Researcher: The target is the PTS HPr component phosphorylation site from Eubacteriales: MIETIVLIDTMEKIKKFNVACQHHMGDVTVCSGRNIADGKELYKYRIDGKSILGLYSLDLSTPVKVEIEGDIDEELKSVINEMIA

The starting nanobody, numbered sequentially along its chain, is: QVQLQESGGGLVAAGGSLRLSCAASGNDFKIVETGWYRQAPGKERELVASISSQGRISYADSVKGRFTISRDNAKNTVYLAMASLKPEDTAVYYCAALTLFLIDGIYVRLTSDFYWGQGTQVTVSS

Predicted complex (target, then binder):
């Protein structure tokens, strides 16, 4: 499992991210509600990156943590790197 | 990995000014967010100011209007300009960064904690 931080703050980004997640063979979890306390990040909500309705329910105006399980294909790598916060 | 080096602390009279610098160095990293924290003796560490990679800035209420955070992306350096200093600003000031590293073609997080500098003492005399 790997972790990264991305900003998915436009509808175009949300759709592109979701498609890449759906094509990915492993789980993709999006953690939102980011708050930094005492130099540590806290995330209030966790949702399935393969769920377009789940993604629309989040406040994505700030960076989110993405947890990726399984071997990451080039499509998902490219999407993640485009959206690095 | 990444290393953070603070400079610019010292002793200053109340009403005075100081400018802190924090230079980040390392290979194949990106900073998602960086900023300044401070800890006075017997108190918890508190956020002073932060700046994100997108330029989003946040200040503690106690320093708004007196302190200014800025960043030089070409030098991977963040600055804290402190004006109108008060004895209550006396603390060790720490630079902190949330960092991603390029591993196997993707930027990833290697630790759940921020990277921290060693700290620089700021003492404001009355």
């Amino acid at each position: 499992m790997i972790e990264t931080i991305v900003l998915i703050d436009t509808m175009e980004k949300i759709k592109k991210f979701n498609v890449a997640c759906q094509h990915h063979m492993g789980d993709v979890t999006v953690c939102s509600g980011r708050n930094i306390a005492d130099g540590k990040e806290l995330y209030k909500y966790r949702i399935d990156g393969k769920s377009i309705l789940g993604l629309y329910s989040l406040d994505l105006s700030t960076p989110v943590k993405v947890e990726i399980e399984g071997d990451i294909d080039e499509e998902l790598k490219s999407v993640i790197n485009e959206m690095i916060a | 990995q990444v290393q953070l080096q603070e400079s610019g602390g010292g002793l200053v009279a109340a009403g005075g000014s100081l400018r802190l610098s924090c230079a980040a160095s390392g290979n194949d990293f990106k900073i998602v967010e960086t900023g300044w924290y401070r800890q006075a003796p017997g108190k918890e560490r508190e956020l002073v100011a932060s700046i994100s990679s997108q330029g989003r800035i946040s200040y503690a209420d106690s320093v708004k209007g007196r302190f200014t955070i800025s960043r030089d992306n070409a030098k991977n350096t963040v600055y804290l300009a402190m004006a109108s200093l008060k004895p209550e600003d006396t603390a060790v000031y720490y630079c902190a960064a949330l960092t991603l590293f390029l591993i196997d073609g993707i930027y990833v997080r290697l630790t759940s904690d921020f990277y921290w500098g060693q700290g620089t003492q700021v003492t404001v005399s009355s």

Modeller: All structures and binding effects here are predicted from modelled interfaces, not measured.

Researcher: What do the binder mutations Glu33Asp, Asp104Trp, Tyr107Asn and Phe114Leu do together?

Modeller: Predicted affinity falls sharply. Originally, Glu33 forms a salt bridge with target Arg34, Asp104 and Tyr107 make backbone hydrogen bonds, and Phe114 rests against a target loop. The variant has no reliable placement, so no single mutation can be blamed.

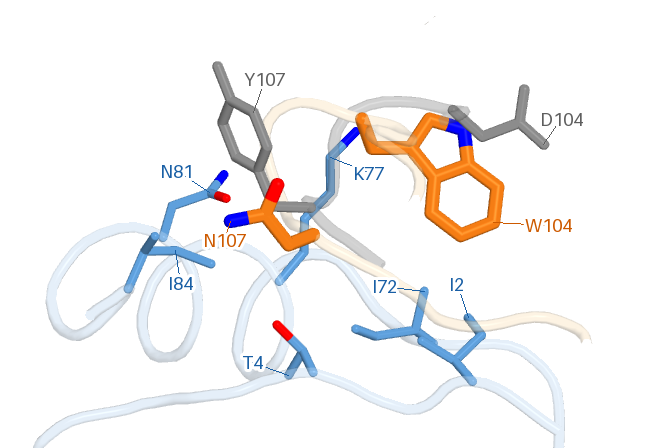
Tyr107Asn and Asp104Trp, with old side chains gray, new ones orange, and target residues including Lys77, Asn81 and Ile84 blue. Throughout, dashed lines are the polar contacts of just the one model drawn; the text follows the consensus of the predictions, so the two can differ.

Researcher: And Phe114Trp alone?

Modeller: It is predicted to bind far better and becomes the running best. In CDR3, phenylalanine touches target Ile36, Gly39 and Glu41. Tryptophan still covers Ile36 and Gly39 and adds hydrogen bonds to Glu41 and the Gly39 backbone, although binder Trp116 leaves Gly39. A larger ring bearing a hydrogen-bond donor probably suits this partly polar loop.

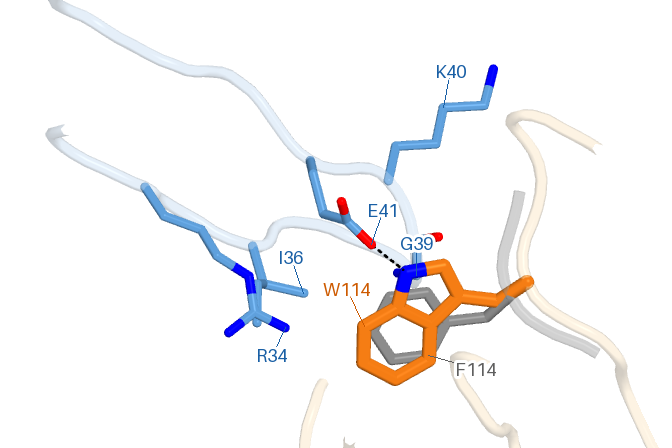
Phe114Trp beside target Ile36, Gly39 and Glu41.

Researcher: What about Thr99Gly, Ile106Tyr, Arg109Val and Trp114Leu?

Modeller: The combination is computed to be strongly unfavorable, with no dependable pose. It removes the new tryptophan and Arg109's salt bridge to target Glu41, and enlarges the side chain facing target Ile72, Lys77 and Ile80. Any of these could contribute.

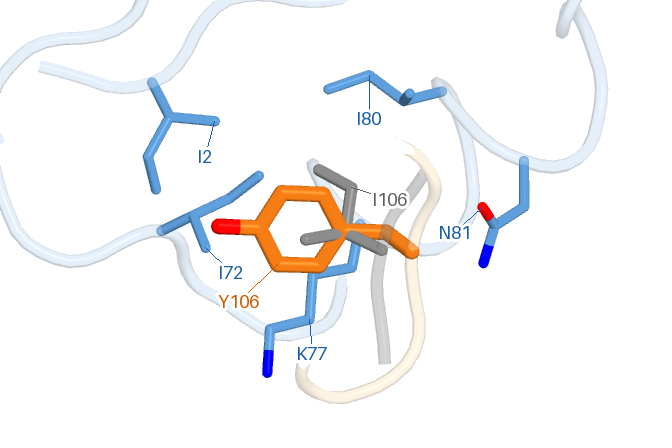
Ile106Tyr near target Ile72, Lys77 and Ile80.

Researcher: How does Val108Asn fare?

Modeller: It is predicted to bind worse. Valine lies against target Ile2, whereas asparagine hydrogen-bonds to the backbone of target Glu3. That bond apparently does not repay the lost hydrophobic contact.

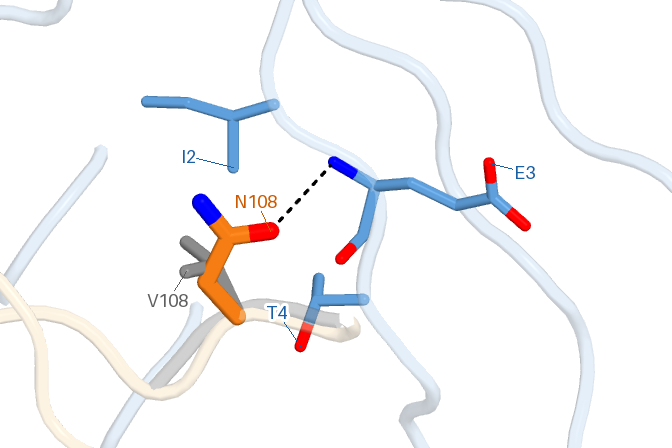
Val108Asn with target Ile2, Glu3 and Thr4.

Researcher: What does Tyr107Asn do by itself?

Modeller: Predicted affinity drops steeply. Tyrosine leans on target Ile84 and makes backbone hydrogen bonds with target Thr4 and Asn81. The variant cannot be placed confidently, perhaps because a small amide cannot replace the ring's packing.

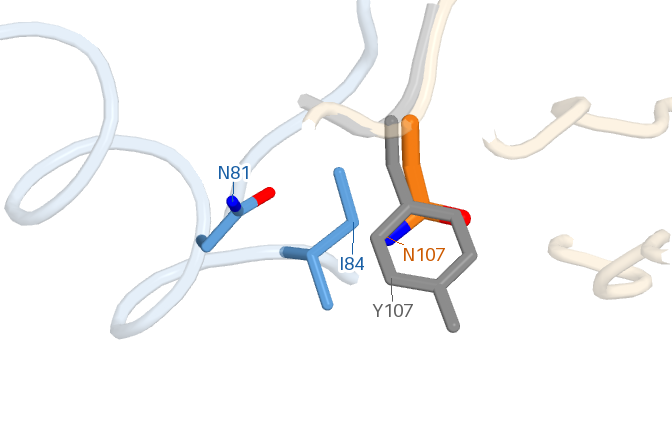
Tyr107Asn beside target Asn81 and Ile84.

Researcher: And Tyr107Asp?

Modeller: This is predicted to be highly deleterious, again without a trustworthy pose. A short, charged side chain is plausibly a poor partner for the target's nonpolar Ile84.

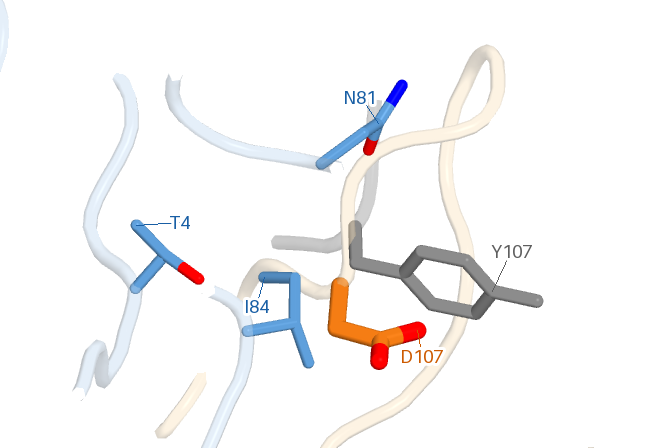
Tyr107Asp with target Thr4, Asn81 and Ile84.

Researcher: What about Tyr107Lys?

Modeller: It is predicted to bind far worse, and its placement is uncertain too. Since both charges fare badly, losing the ring seems the likelier shared cause.

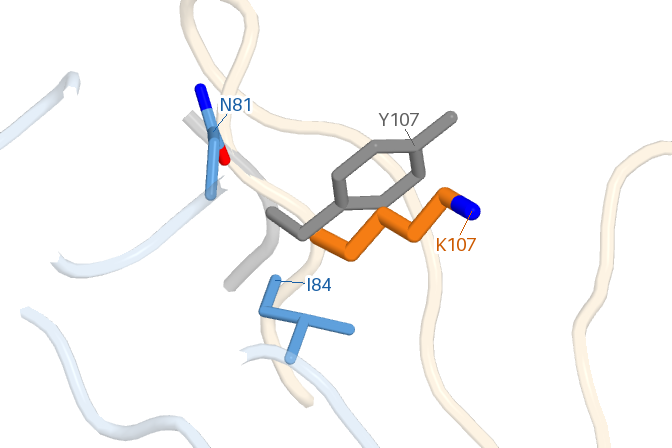
Tyr107Lys near target Asn81 and Ile84.

Researcher: What happens with Gln54Lys, Leu98Ile, Arg109His and Trp114Tyr?

Modeller: Predicted affinity falls greatly. Binder position 54 shifts from target Leu7 to Ala85, while position 98 stays against target Glu41. His109 replaces the salt bridge to Glu41 with a hydrogen bond, and Tyr114 lacks tryptophan's bond to that glutamate. Weaker pairing there may matter, but new contacts also appear, so the size of the fall is unexplained.

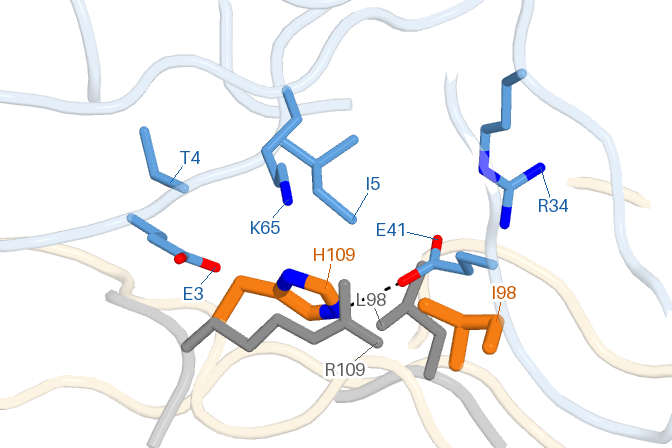
Arg109His and Leu98Ile among target Glu3, Ile5 and Glu41.

Researcher: And Ser53Thr, Tyr107Glu, Val108Pro and Trp114Leu?

Modeller: Together they are computed to be very unfavorable, leaving no credible pose. Both aromatic side chains disappear, and proline may distort CDR3 where it runs along a target strand. Their effects cannot be separated.

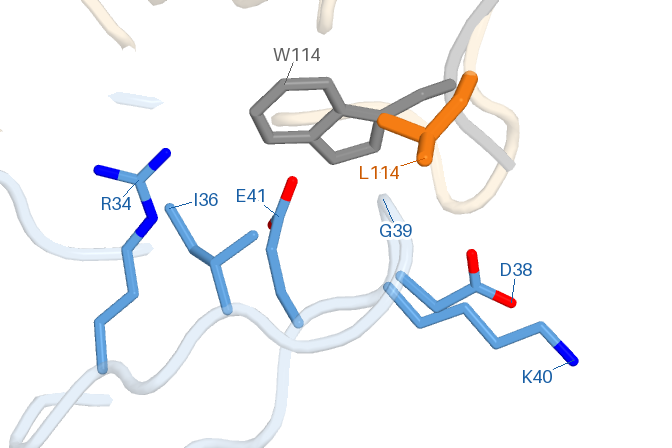
Trp114Leu, laid onto the earlier design's pose, near target Ile36, Gly39 and Glu41.

Researcher: What does Arg109Leu do?

Modeller: Predicted affinity rises, and it joins Trp114 in the running best. Leucine gives up the salt bridge to target Glu41, keeps the backbone pairing with target Glu3, and gains contact with target Lys65. Binder Ser112 now pairs with the Glu41 backbone. An uncharged side chain may sit more comfortably beside lysine.

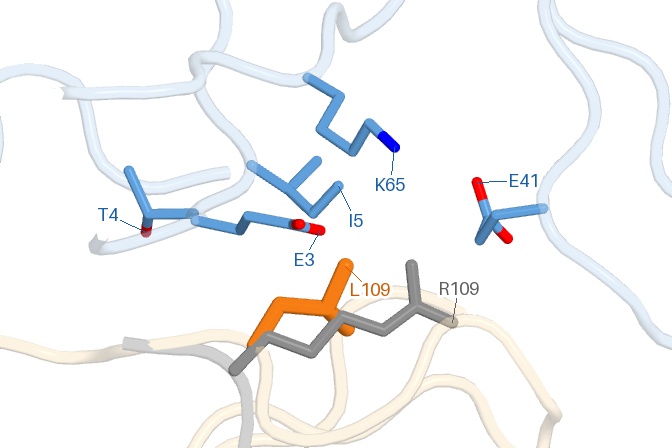
Arg109Leu with target Glu3, Glu41 and Lys65.

Researcher: How about Gln54Arg, Leu100Phe, Gly105Leu and Ser112Arg?

Modeller: That variant is predicted to bind much worse and has no reliable pose. The original residues meet target Leu7, Ile5 and Ile84, Asn81, and Glu41, respectively. Every replacement is larger, so crowding is one possible reason.

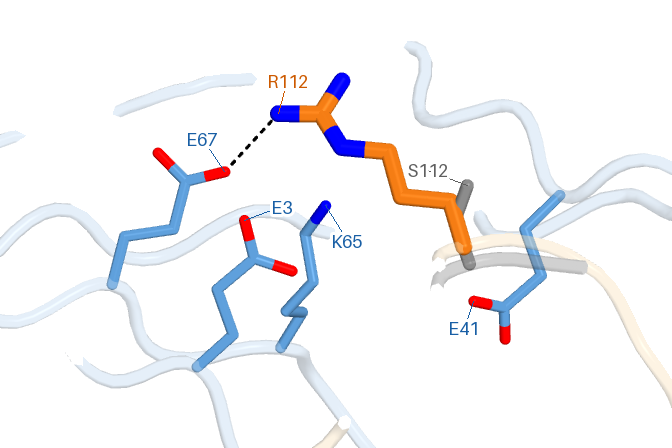
Ser112Arg near target Glu3, Glu41, Lys65 and Glu67.

Researcher: And Val32Thr?

Modeller: It is predicted to be deleterious. This CDR1 valine touches target Ile5 and Ala85, while the more polar threonine holds no consistent contact, and binder Ser112 loses its backbone pairing. Leaving Ile5 less covered may be the cost.

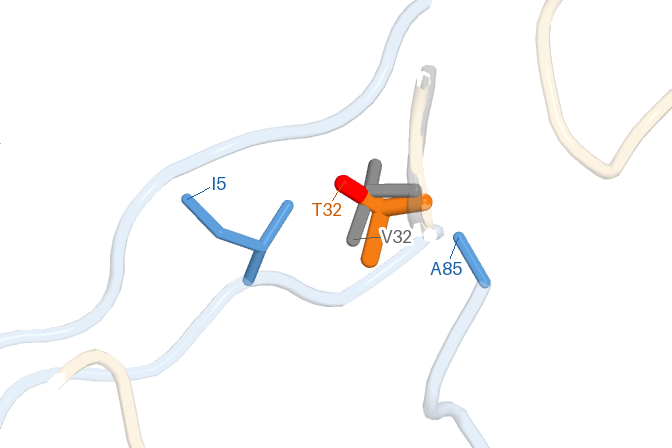
Val32Thr beside target Ile5 and Ala85.

Researcher: What about Lys30Arg, Ser53Arg, Leu98Glu and Ile106Leu?

Modeller: The set is computed to be favorable and enters the running best. Glu98 gains a salt bridge with target Arg34 and contact with target Ile5, despite sitting near the like-charged target Glu41. The other replacements keep their predecessors' contacts. Elsewhere, binder Arg56 reaches target Thr62, and binder Trp114 loses Glu41. The salt bridge is a tempting explanation, but no variant isolates it.

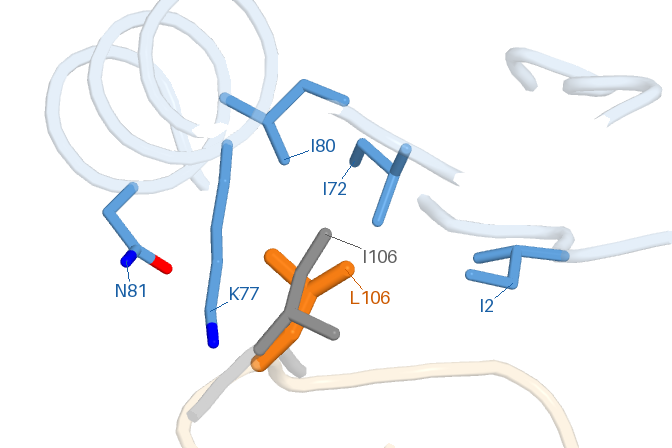
Ile106Leu near target Ile2, Lys77 and Ile80.

Researcher: How does Arg30Asp fare?

Modeller: Predicted affinity falls. Arginine lies against target Ile84 and hydrogen-bonds to the backbone of target Ala85, whereas aspartate only grazes Ile84. Binder Arg53 picks up bonds to both backbones, apparently without compensating. A short acid probably suits the target's C-terminus poorly.

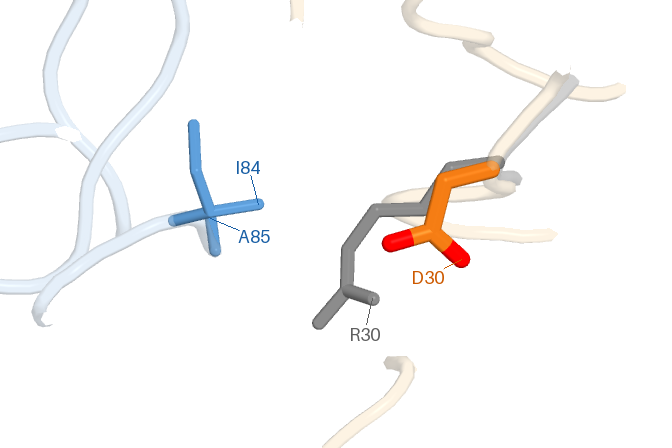
Arg30Asp with target Ile84 and Ala85.

Researcher: What does Val32Thr do in the current running best?

Modeller: Here it is predicted to be beneficial, and it is kept. Threonine loses target Ile5 but retains Ala85. Binder Glu98, Leu109 and Trp114 gain contacts with target Glu41, while binder Tyr37 leaves target Gly39. Because Glu98 now touches Ile5, valine may be dispensable, though the contacts do not settle why the outcome reverses.

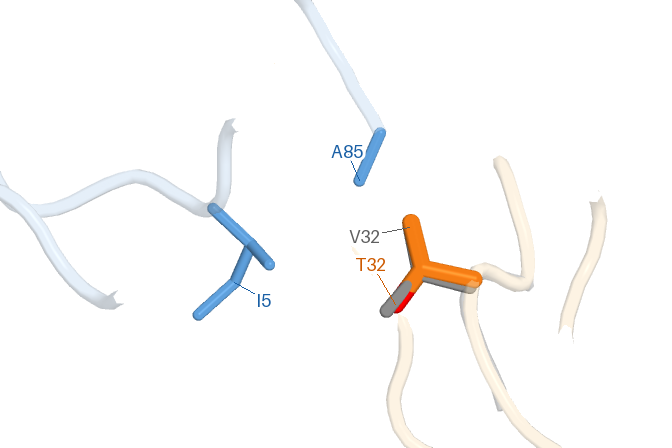
Val32Thr near target Ile5 and Ala85.

Researcher: And Tyr107His?

Modeller: It is predicted to be about neutral, so tyrosine stays. Histidine preserves both the backbone bond to target Thr4 and the packing against target Ile84. Set beside asparagine, aspartate and lysine, this suggests that a flat aromatic ring is what matters.

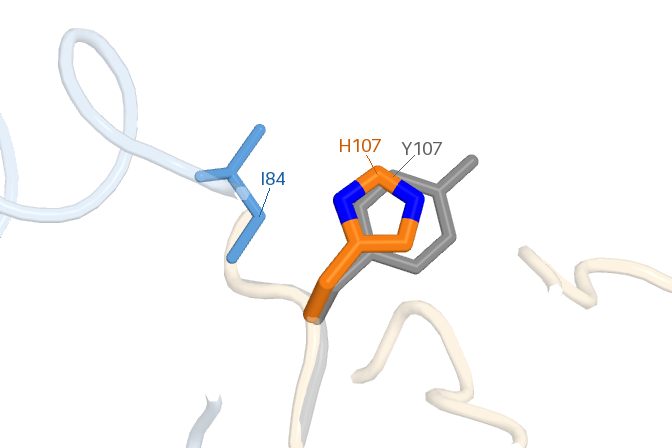
Tyr107His beside target Ile84.

Researcher: Which design is best overall?

Modeller: It carries Lys30Arg, Val32Thr, Ser53Arg, Leu98Glu, Ile106Leu, Arg109Leu and Phe114Trp, has a confidently modelled interface, and is predicted to bind far better than the start: QVQLQESGGGLVAAGGSLRLSCAASGNDFRITETGWYRQAPGKERELVASISRQGRISYADSVKGRFTISRDNAKNTVYLAMASLKPEDTAVYYCAAETLFLIDGLYVLLTSDWYWGQGTQVTVSS

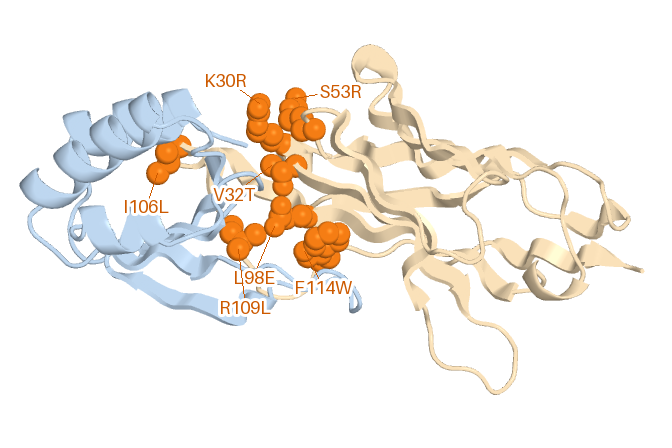
The final complex, with the target pale blue, the binder pale orange and the changed side chains as orange spheres.

Researcher: What does this target want from a binder?

Modeller: The predictions favor an interface carried mainly by CDR3. They prefer tryptophan at 114 against the target loop from Ile36 to Glu41, and an aromatic ring at 107 against target Ile84. Nonpolar residues suit 108 and 109, beside target Ile2 and Lys65, with backbone pairing to target Glu3. The leucines at 100 and 106 add hydrophobic packing, although neither is tested alone.

Around that core, the favored design puts acids at 33 and 98 near target Arg34 and a long basic side chain at 30 by the target's C-terminus. Threonine at 32 helps only after other positions change. The predictions argue against asparagine or charged residues at 107, asparagine at 108 and aspartate at 30. Combinations that replace Trp114 or enlarge several contact residues at once also fare poorly.